User: What is the target, and how does the starting design sit on it?

Advisor: The target is the XRE-family helix-turn-helix domain of a DNA-binding transcriptional regulator from Allisonella histaminiformans. The binder is a 125-residue nanobody that starts without a convincing bound position. Every structure here, and every verdict on whether binding rises, falls or holds, is computed rather than measured.

User: These are the sequences, numbered sequentially along each chain rather than by an antibody scheme.

Target: MNAKELIGEMVNERMAKGWTQYRLAKKSGISREAIAKIERGNRTPNLTTFIVLMGAMGIEIELKKESEKK

Starting nanobody: QVQLVETGGGLVQTGGSLRLSCKASGRGFEVYAAGWFRQAPGKERDFVAKINGNGRTTTYADSVKGRFTISRDNASNMVYLLMNNLKPEDTAVYYCAAGLPIRTRLTYPELYLYWGQGTQVTVSS

Predicted complex (target, then binder):
């Protein structure tokens, strides 16, 4: 999964929740303008920005080692 | 854009208890993990405890497990550290921090974006 596909998943989550870009901006503290540029593909978010946008929608990225199961 | 202010530090005898408070202001605090770190003179800033944004997952340094409890109240933008059975080695400046909303066992200070100015805890023998 590449960066473009990850951003697409982020947009799909916002839309599935019925959230406007404005609501995501309010929840995340990231400007609506930045969100709009990211979603259009005019701007690639840094890792921090992506993680915070996903976290605002209740999605926490998990770092797992392959040896950690069960 | 999150500002953090710690309160509740002070002088306490060995075996005593304190509750530290951290008041957050700014948008989106509930998104961030919240953590407590401490720094003794001449030492690096050490991890104490963290709690995820929704308050469901907590992690503690081994040295404080069973004695310290982290909690948060997102309605009031507060994070707490209840410290019981305090020992002289707990003496430090305690910092509240807001960190990336990720699930990880890593406790590095570099995962935390916003920091308070700290509150002194001194445990006398």
């Amino acid at each position: 999964m590449n960066a473009k596909e990850l951003i697409g998943e982020m947009v799909n989550e916002r839309m599935a929740k019925g959230w406007t870009q404005y609501r995501l901006a309010k929840k995340s503290g990231i400007s609506r303008e930045a969100i709009a540029k990211i979603e259009r593909g005019n701007r690639t978010p840094n890792l921090t920005t992506f993680i915070v946008l996903m976290g605002a929608m209740g999605i926490e990225i998990e770092l797992k080692k392959e040896s950690e199961k069960k | 854009q999150v500002q953090l202010v710690e309160t509740g530090g002070g002088l306490v005898q060995t075996g005593g208890s304190l509750r530290l408070s951290c008041k957050a202001s700014g948008r989106g605090f509930e998104v961030y993990a919240a953590g407590w770190f401490r720094q003794a003179p001449g030492k690096e800033r050490d991890f104490v405890a963290k709690i995820n944004g929704n308050g469901r997952t907590t992690t503690y340094a081994d040295s404080v497990k069973g004695r310290f409890t982290i909690s948060r109240d997102n309605a009031s933008n507060m994070v707490y550290l209840l410290m019981n059975n305090l020992k002289p080695e707990d003496t430090a400046v305690y910092y509240c921090a807001a960190g990336l909303p990720i699930r990880t066992r890593l406790t590095y200070p570099e995962l935390y974006l916003y920091w308070g100015q700290g509150t002194q805890v001194t445990v006398s023998s």

Each candidate mutates the best nanobody so far, the reference. Does binding rise after Thr57→Arg?

Advisor: Yes, it is predicted to rise. The nanobody now settles on the target, with Arg57 in CDR2 forming a salt bridge to target Glu60. Arginine's reach and positive charge, which threonine lacks, plausibly supply an anchor. This becomes the reference.

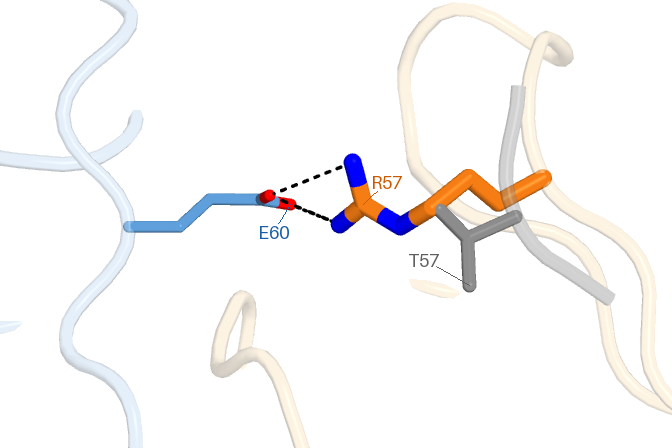
Thr57→Arg beside target Glu60, with the old side chain gray, the new one orange and target residues blue. The close-ups each come from a single predicted structure, whose polar contacts are dashed; the text follows the consensus of the predictions, so the two can differ.

User: Does Arg27→Lys + Tyr32→Arg + Thr104→Val make it stick better?

Advisor: No, predicted binding is far worse, with no reliable pose. In the reference's CDR1, Arg27 rests on target Lys26 and Tyr32 on target Val52, while Thr104 in CDR3 grazes target Leu63. Replacing an aromatic ring with a charge beside valine may be costly, but no mutation is isolated.

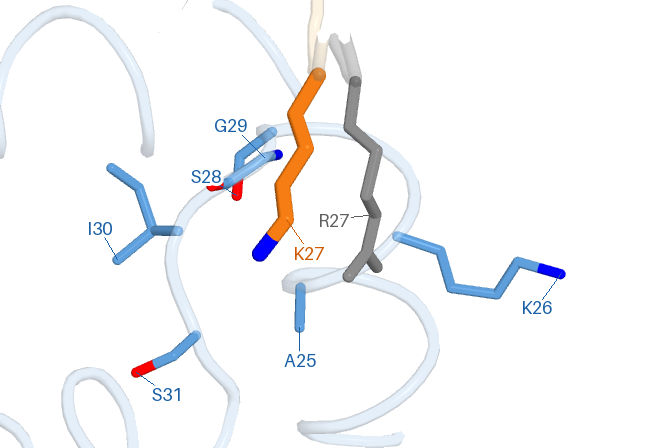
Arg27→Lys, overlaid on the reference pose, near target Lys26, Ser28 and Gly29.

User: Gain, loss or no change from Arg105→Gln + Leu106→Tyr?

Advisor: A predicted gain, and both mutations carry forward. These CDR3 positions previously brushed target Glu68 and Leu63 respectively; now both brush target Lys65, and binder Pro101 stops packing on target Gly55. Removing a positive charge near lysine could help, though such faint contacts explain little.

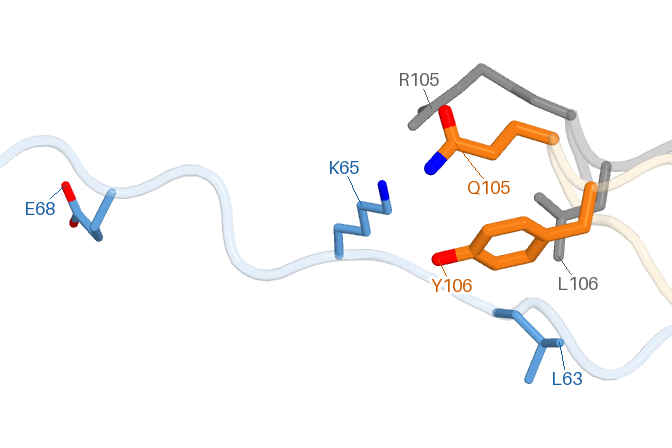
Arg105→Gln + Leu106→Tyr with target Leu63, Lys65 and Glu68.

User: Does the Arg57→Thr + Ile102→Val variant hold on more tightly?

Advisor: Seemingly not; its modelled grip loosens. The salt bridge to target Glu60 disappears. In CDR3, Ile102 packed against target Ile51, Ile61 and Leu63, whereas the shorter valine reaches only Ile51. Binder Arg103 also loses its backbone hydrogen bond to target Leu63, although Pro101 regains target Gly55. Either mutation could account for the decline.

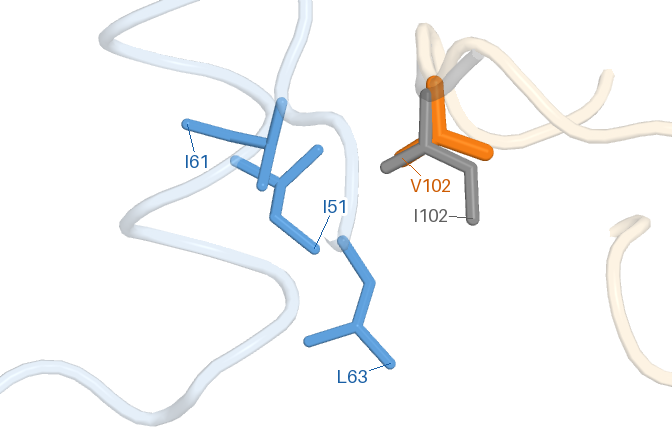
Ile102→Val against target Ile51, Ile61 and Leu63.

User: Does binding rise after Arg27→Leu + Leu113→Gln?

Advisor: No, it is predicted to fall. Leu27 keeps arginine's light contact with target Ser28 and Gly29 but not Lys26, and Gln113 in CDR3 loses leucine's slight touch on target Thr48. Binder Pro101 again picks up target Gly55. These marginal changes leave the cause unclear.

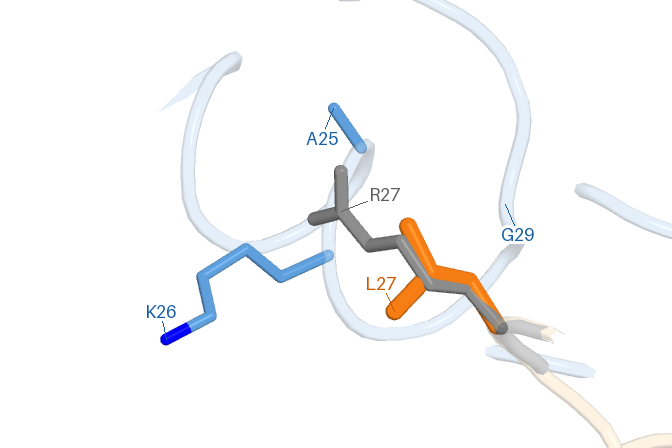
Arg27→Leu near target Ala25, Lys26 and Gly29.

User: Would Gly28→Asn + Tyr32→Asp + Arg103→Lys improve binding?

Advisor: No, predicted binding is much worse, and the pose becomes uncertain. In the reference, Gly28 of CDR1 skims target Lys27 to Gly29, and Tyr32 covers target Val52. Arg103 makes backbone hydrogen bonds to target Ile61 and Leu63 and lies against Glu62. A charge at binder position 32 is again a suspect, though unproven.

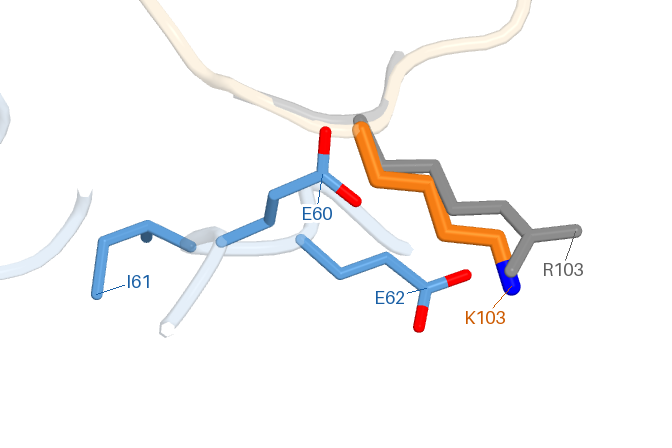
Arg103→Lys with target Glu60, Ile61 and Glu62.

User: And Arg103→Lys alone: gain, loss or no change?

Advisor: Essentially no predicted change, so the reference stays. Lysine keeps both backbone hydrogen bonds and the packing on target Glu62, as suits another long, positive side chain. The previous failure therefore probably involves the mutations at 28 or 32.

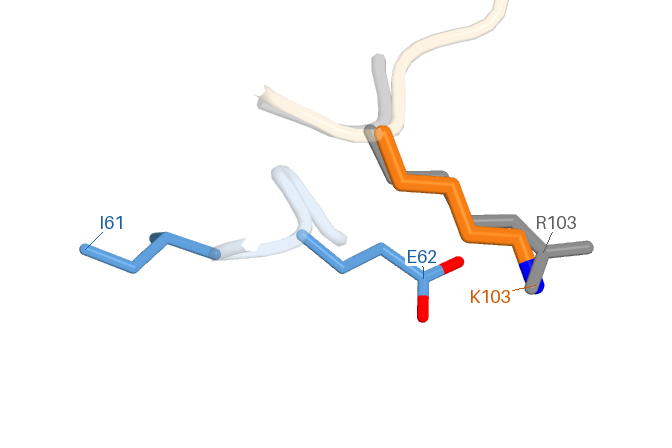
Arg103→Lys beside target Ile61 and Glu62.

User: Does Leu100→Met + Arg103→Phe give a tighter hold?

Advisor: Seemingly not; the predicted grip weakens sharply and no dependable pose remains. Leu100 in CDR3 had packed on target Thr48 and Ile51. Methionine may fit there less snugly, and phenylalanine removes a positive charge beside target Glu62, but their effects cannot be separated.

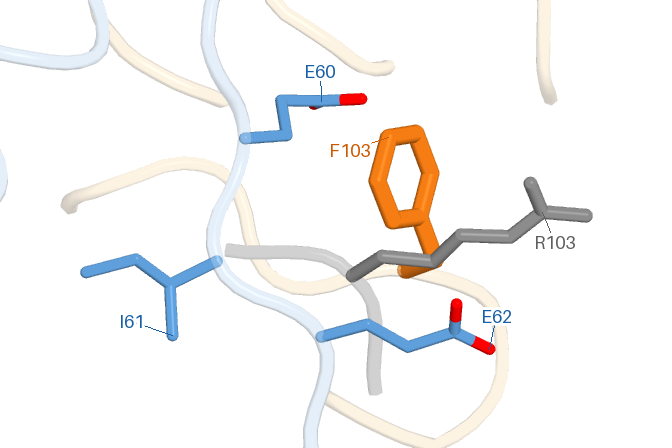
Arg103→Phe, overlaid on the reference pose, by target Glu60, Ile61 and Glu62.

User: Does binding rise after Asn52→Tyr?

Advisor: No, it falls in the prediction. Both side chains at this CDR2 position only graze target Glu60, so the contacts do not explain the loss. The larger ring may simply be awkward there.

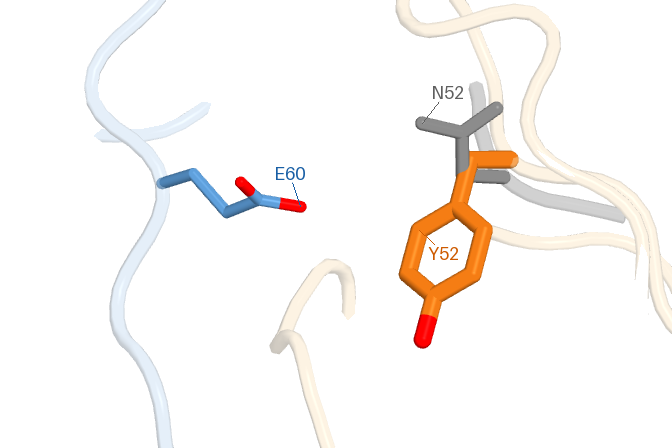
Asn52→Tyr near target Glu60.

User: Does Arg103→Asp make the nanobody stick better?

Advisor: No, computed binding is far worse, without a credible pose. Aspartate would put a negative charge near target Glu60 and Glu62, and repulsion could disrupt the backbone pairing with target Ile61 and Leu63. Since lysine is tolerated, the side chain's charge or length seems to matter even though the hydrogen bonds use the backbone.

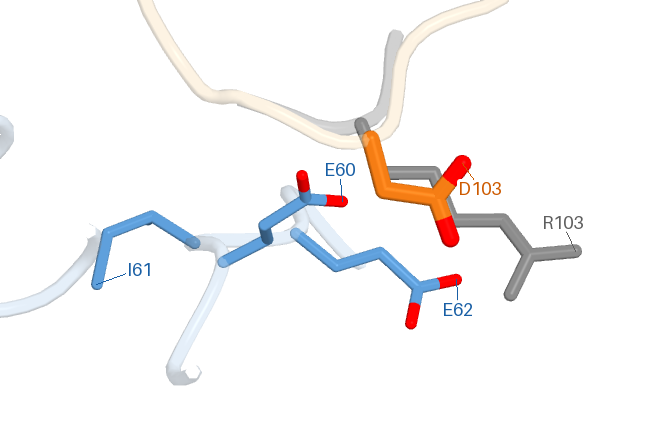
Arg103→Asp with target Glu60, Ile61 and Glu62.

User: Gain, loss or no change from Arg27→Leu + Arg103→Lys + Thr104→Ile?

Advisor: A large predicted loss, leaving no settled pose. Arg27 had skimmed the target around Ser28, and Thr104 had grazed target Leu63. Lys103 is neutral alone, so suspicion falls on Leu27, present in an earlier weaker candidate, or on the bulkier Ile104 next to the backbone pairing.

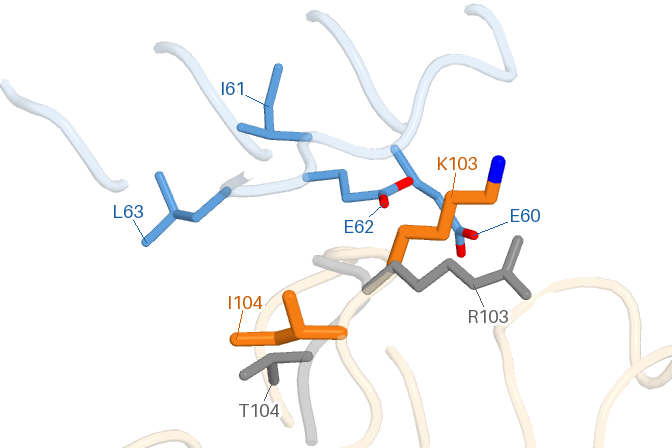
Arg103→Lys + Thr104→Ile along target Glu60 to Leu63.

User: Does the Gly28→Met + Asn52→Asp + Leu113→Met variant hold on more tightly?

Advisor: Seemingly not; its predicted grip is far looser and its placement unresolved. The original residues lightly touch target Lys27 to Gly29, Glu60 and Thr48 respectively. Methionine could crowd the space glycine leaves, or Asp52 could repel target Glu60; neither idea is tested alone.

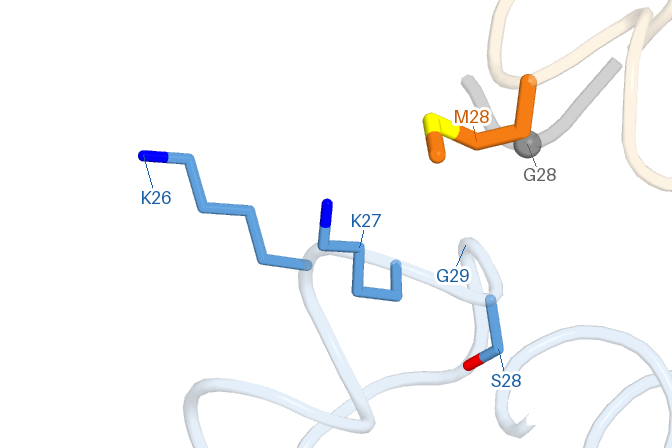
Gly28→Met beside target Lys26 to Gly29.

User: Does binding rise after Tyr32→Trp + Leu113→Val?

Advisor: Yes, it is predicted to rise, and this is the new reference. Trp32 packs on target Val52 as tyrosine did, while Val113 gives up the faint contact with target Thr48. A broader ring may cover the hydrophobic valine better, though the valine mutation could contribute too.

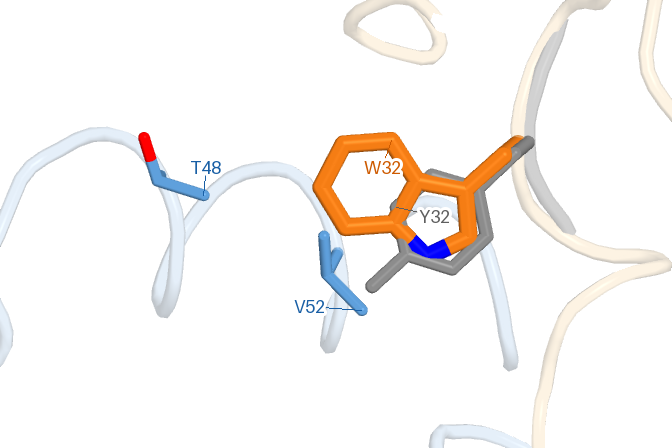
Tyr32→Trp with target Thr48 and Val52.

User: Would Leu100→Val + Ile102→Pro make it stick better?

Advisor: No, predicted binding is much worse, with no trustworthy pose. Leu100 had rested on target Thr48, and Ile102 on target Ile51, Ile61 and Leu63. Both replacements offer less hydrophobic reach, and proline may also distort the backbone just before the hydrogen-bonding residue 103.

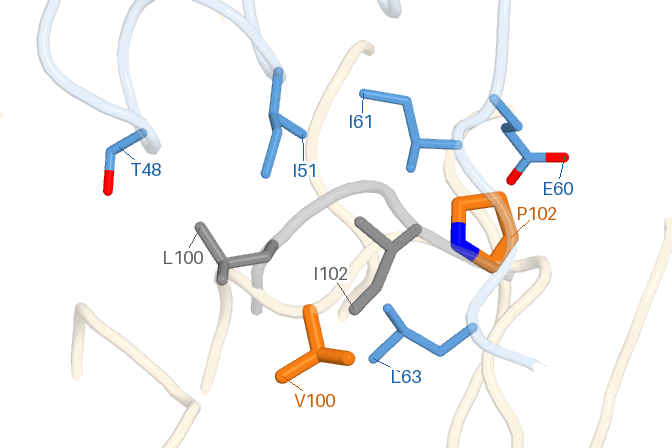
Leu100→Val + Ile102→Pro, overlaid on the reference pose, by target Thr48, Ile51, Ile61 and Leu63.

User: Gain, loss or no change from Gly28→Pro + Thr104→Ser + Tyr106→Ser?

Advisor: A large predicted loss, although a pose survives. Pro28 packs on target Gly29 instead of skimming Lys26 to Gly29. Ser104 still packs on target Leu63, Ser106 loses tyrosine's touch on target Lys65, and binder Pro101 regains target Gly55. These shifts hardly explain so large a drop; proline may restrict a CDR1 shape that glycine allows.

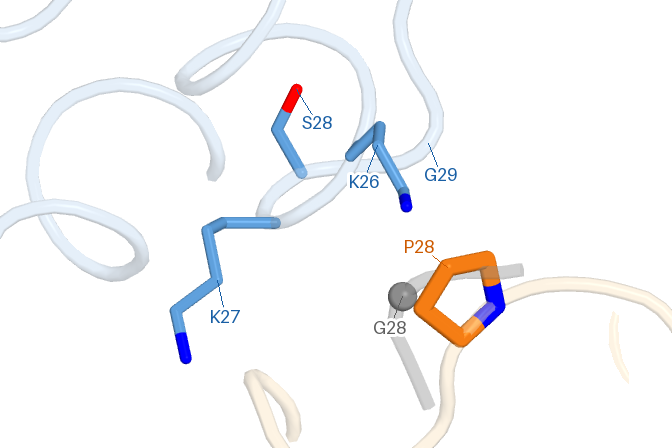
Gly28→Pro near target Lys26 to Gly29.

User: Does the Arg57→Tyr variant hold on more tightly?

Advisor: Seemingly not; its modelled grip loosens. The salt bridge to target Glu60 is gone, and tyrosine finds no lasting contact. Since threonine is also poorer here, arginine's advantage probably comes from its charge rather than bulk alone.

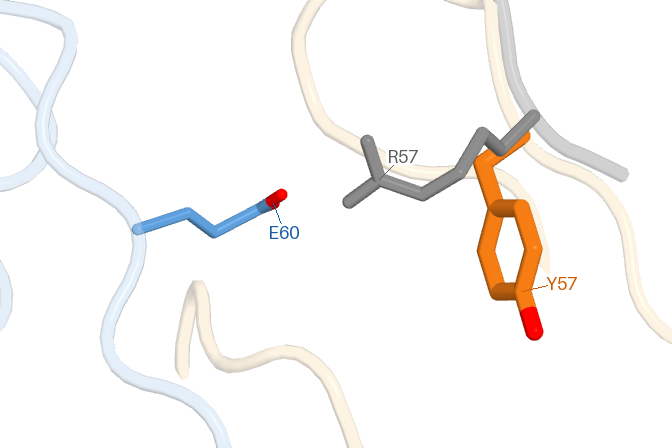
Arg57→Tyr beside target Glu60.

User: Does binding rise after Glu30→Trp + Arg103→Lys + Glu110→Ser?

Advisor: Yes, predicted binding rises, and all three join the reference. In CDR1, Glu30 had packed on target Lys27 and formed a salt bridge with it. Trp30 keeps the packing, hydrogen-bonds to that lysine's backbone and also reaches target Ala56. Lys103 keeps its earlier contacts and adds packing on target Glu60, while binder Trp32 gains target Thr48. Position 110 in CDR3 has no steady contact either way. Wider aromatic packing is a plausible cause, but the credit cannot be divided.

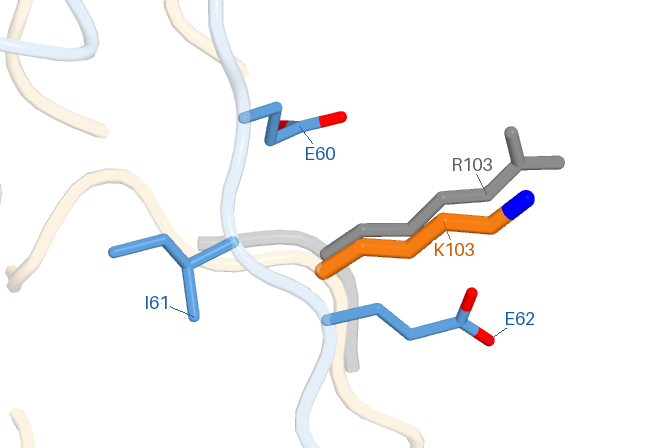
Arg103→Lys against target Glu60, Ile61 and Glu62.

User: Does Gly53→Ser make it stick better?

Advisor: No, predicted binding stays roughly where it was, so the reference is unchanged. Neither residue at this CDR2 position makes lasting contact with the target. Binder Arg27 gains packing on target Lys26 and Gly29, without evident benefit.

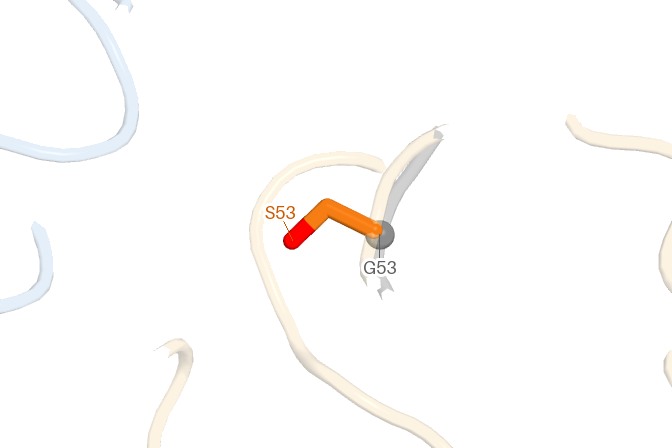
Gly53→Ser, with no target residue close enough to be drawn.

User: Which design comes out best overall?

Advisor: The one carrying Glu30→Trp + Tyr32→Trp + Thr57→Arg + Arg103→Lys + Arg105→Gln + Leu106→Tyr + Glu110→Ser + Leu113→Val. It is predicted to bind far better than the start, with moderate confidence in its interface.

Final nanobody: QVQLVETGGGLVQTGGSLRLSCKASGRGFWVWAAGWFRQAPGKERDFVAKINGNGRRTTYADSVKGRFTISRDNASNMVYLLMNNLKPEDTAVYYCAAGLPIKTQYTYPSLYVYWGQGTQVTVSS

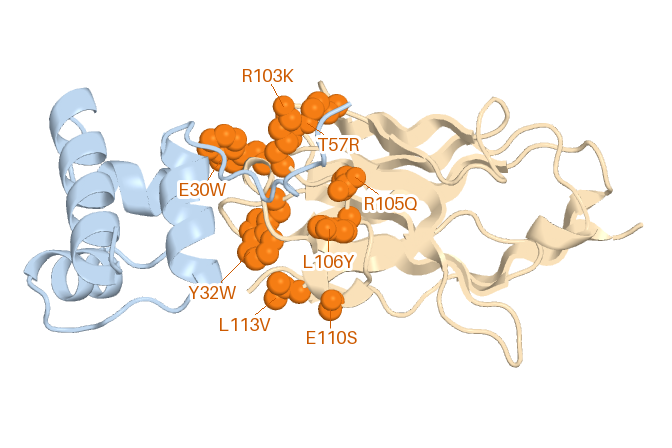
The final complex, with the target pale blue, the binder pale orange and side chains that differ from the start as orange spheres.

User: What does this target want from a binder?

Advisor: The predictions favor hydrophobic cover for its helical surface, together with backbone pairing and positive charge along its Glu60 to Leu63 stretch.

In CDR1, the best design uses large aromatics: Trp30 on target Lys27 and Ala56, and Trp32 on target Thr48 and Val52. Between them, Val31 packs on target Val52, Gly55 and Ala56. CDR3 continues the nonpolar surface with Leu100 on target Thr48, Pro101 on Ile51 and Val52, and Ile102 against Ile51, Ile61 and Leu63. Thr104 also rests on target Leu63.

The best-isolated preferences are arginine at binder position 57, pairing with target Glu60, and lysine or arginine at 103, whose backbone bonds to target Ile61 and Leu63.

The predictions argue against aspartate at 103, tyrosine at 52 and giving up Arg57. Less certainly, since these appear only in combinations, they disfavor charges at 32, smaller residues at 100 or 102, and replacing the binder's Arg27, Gly28 or Thr104.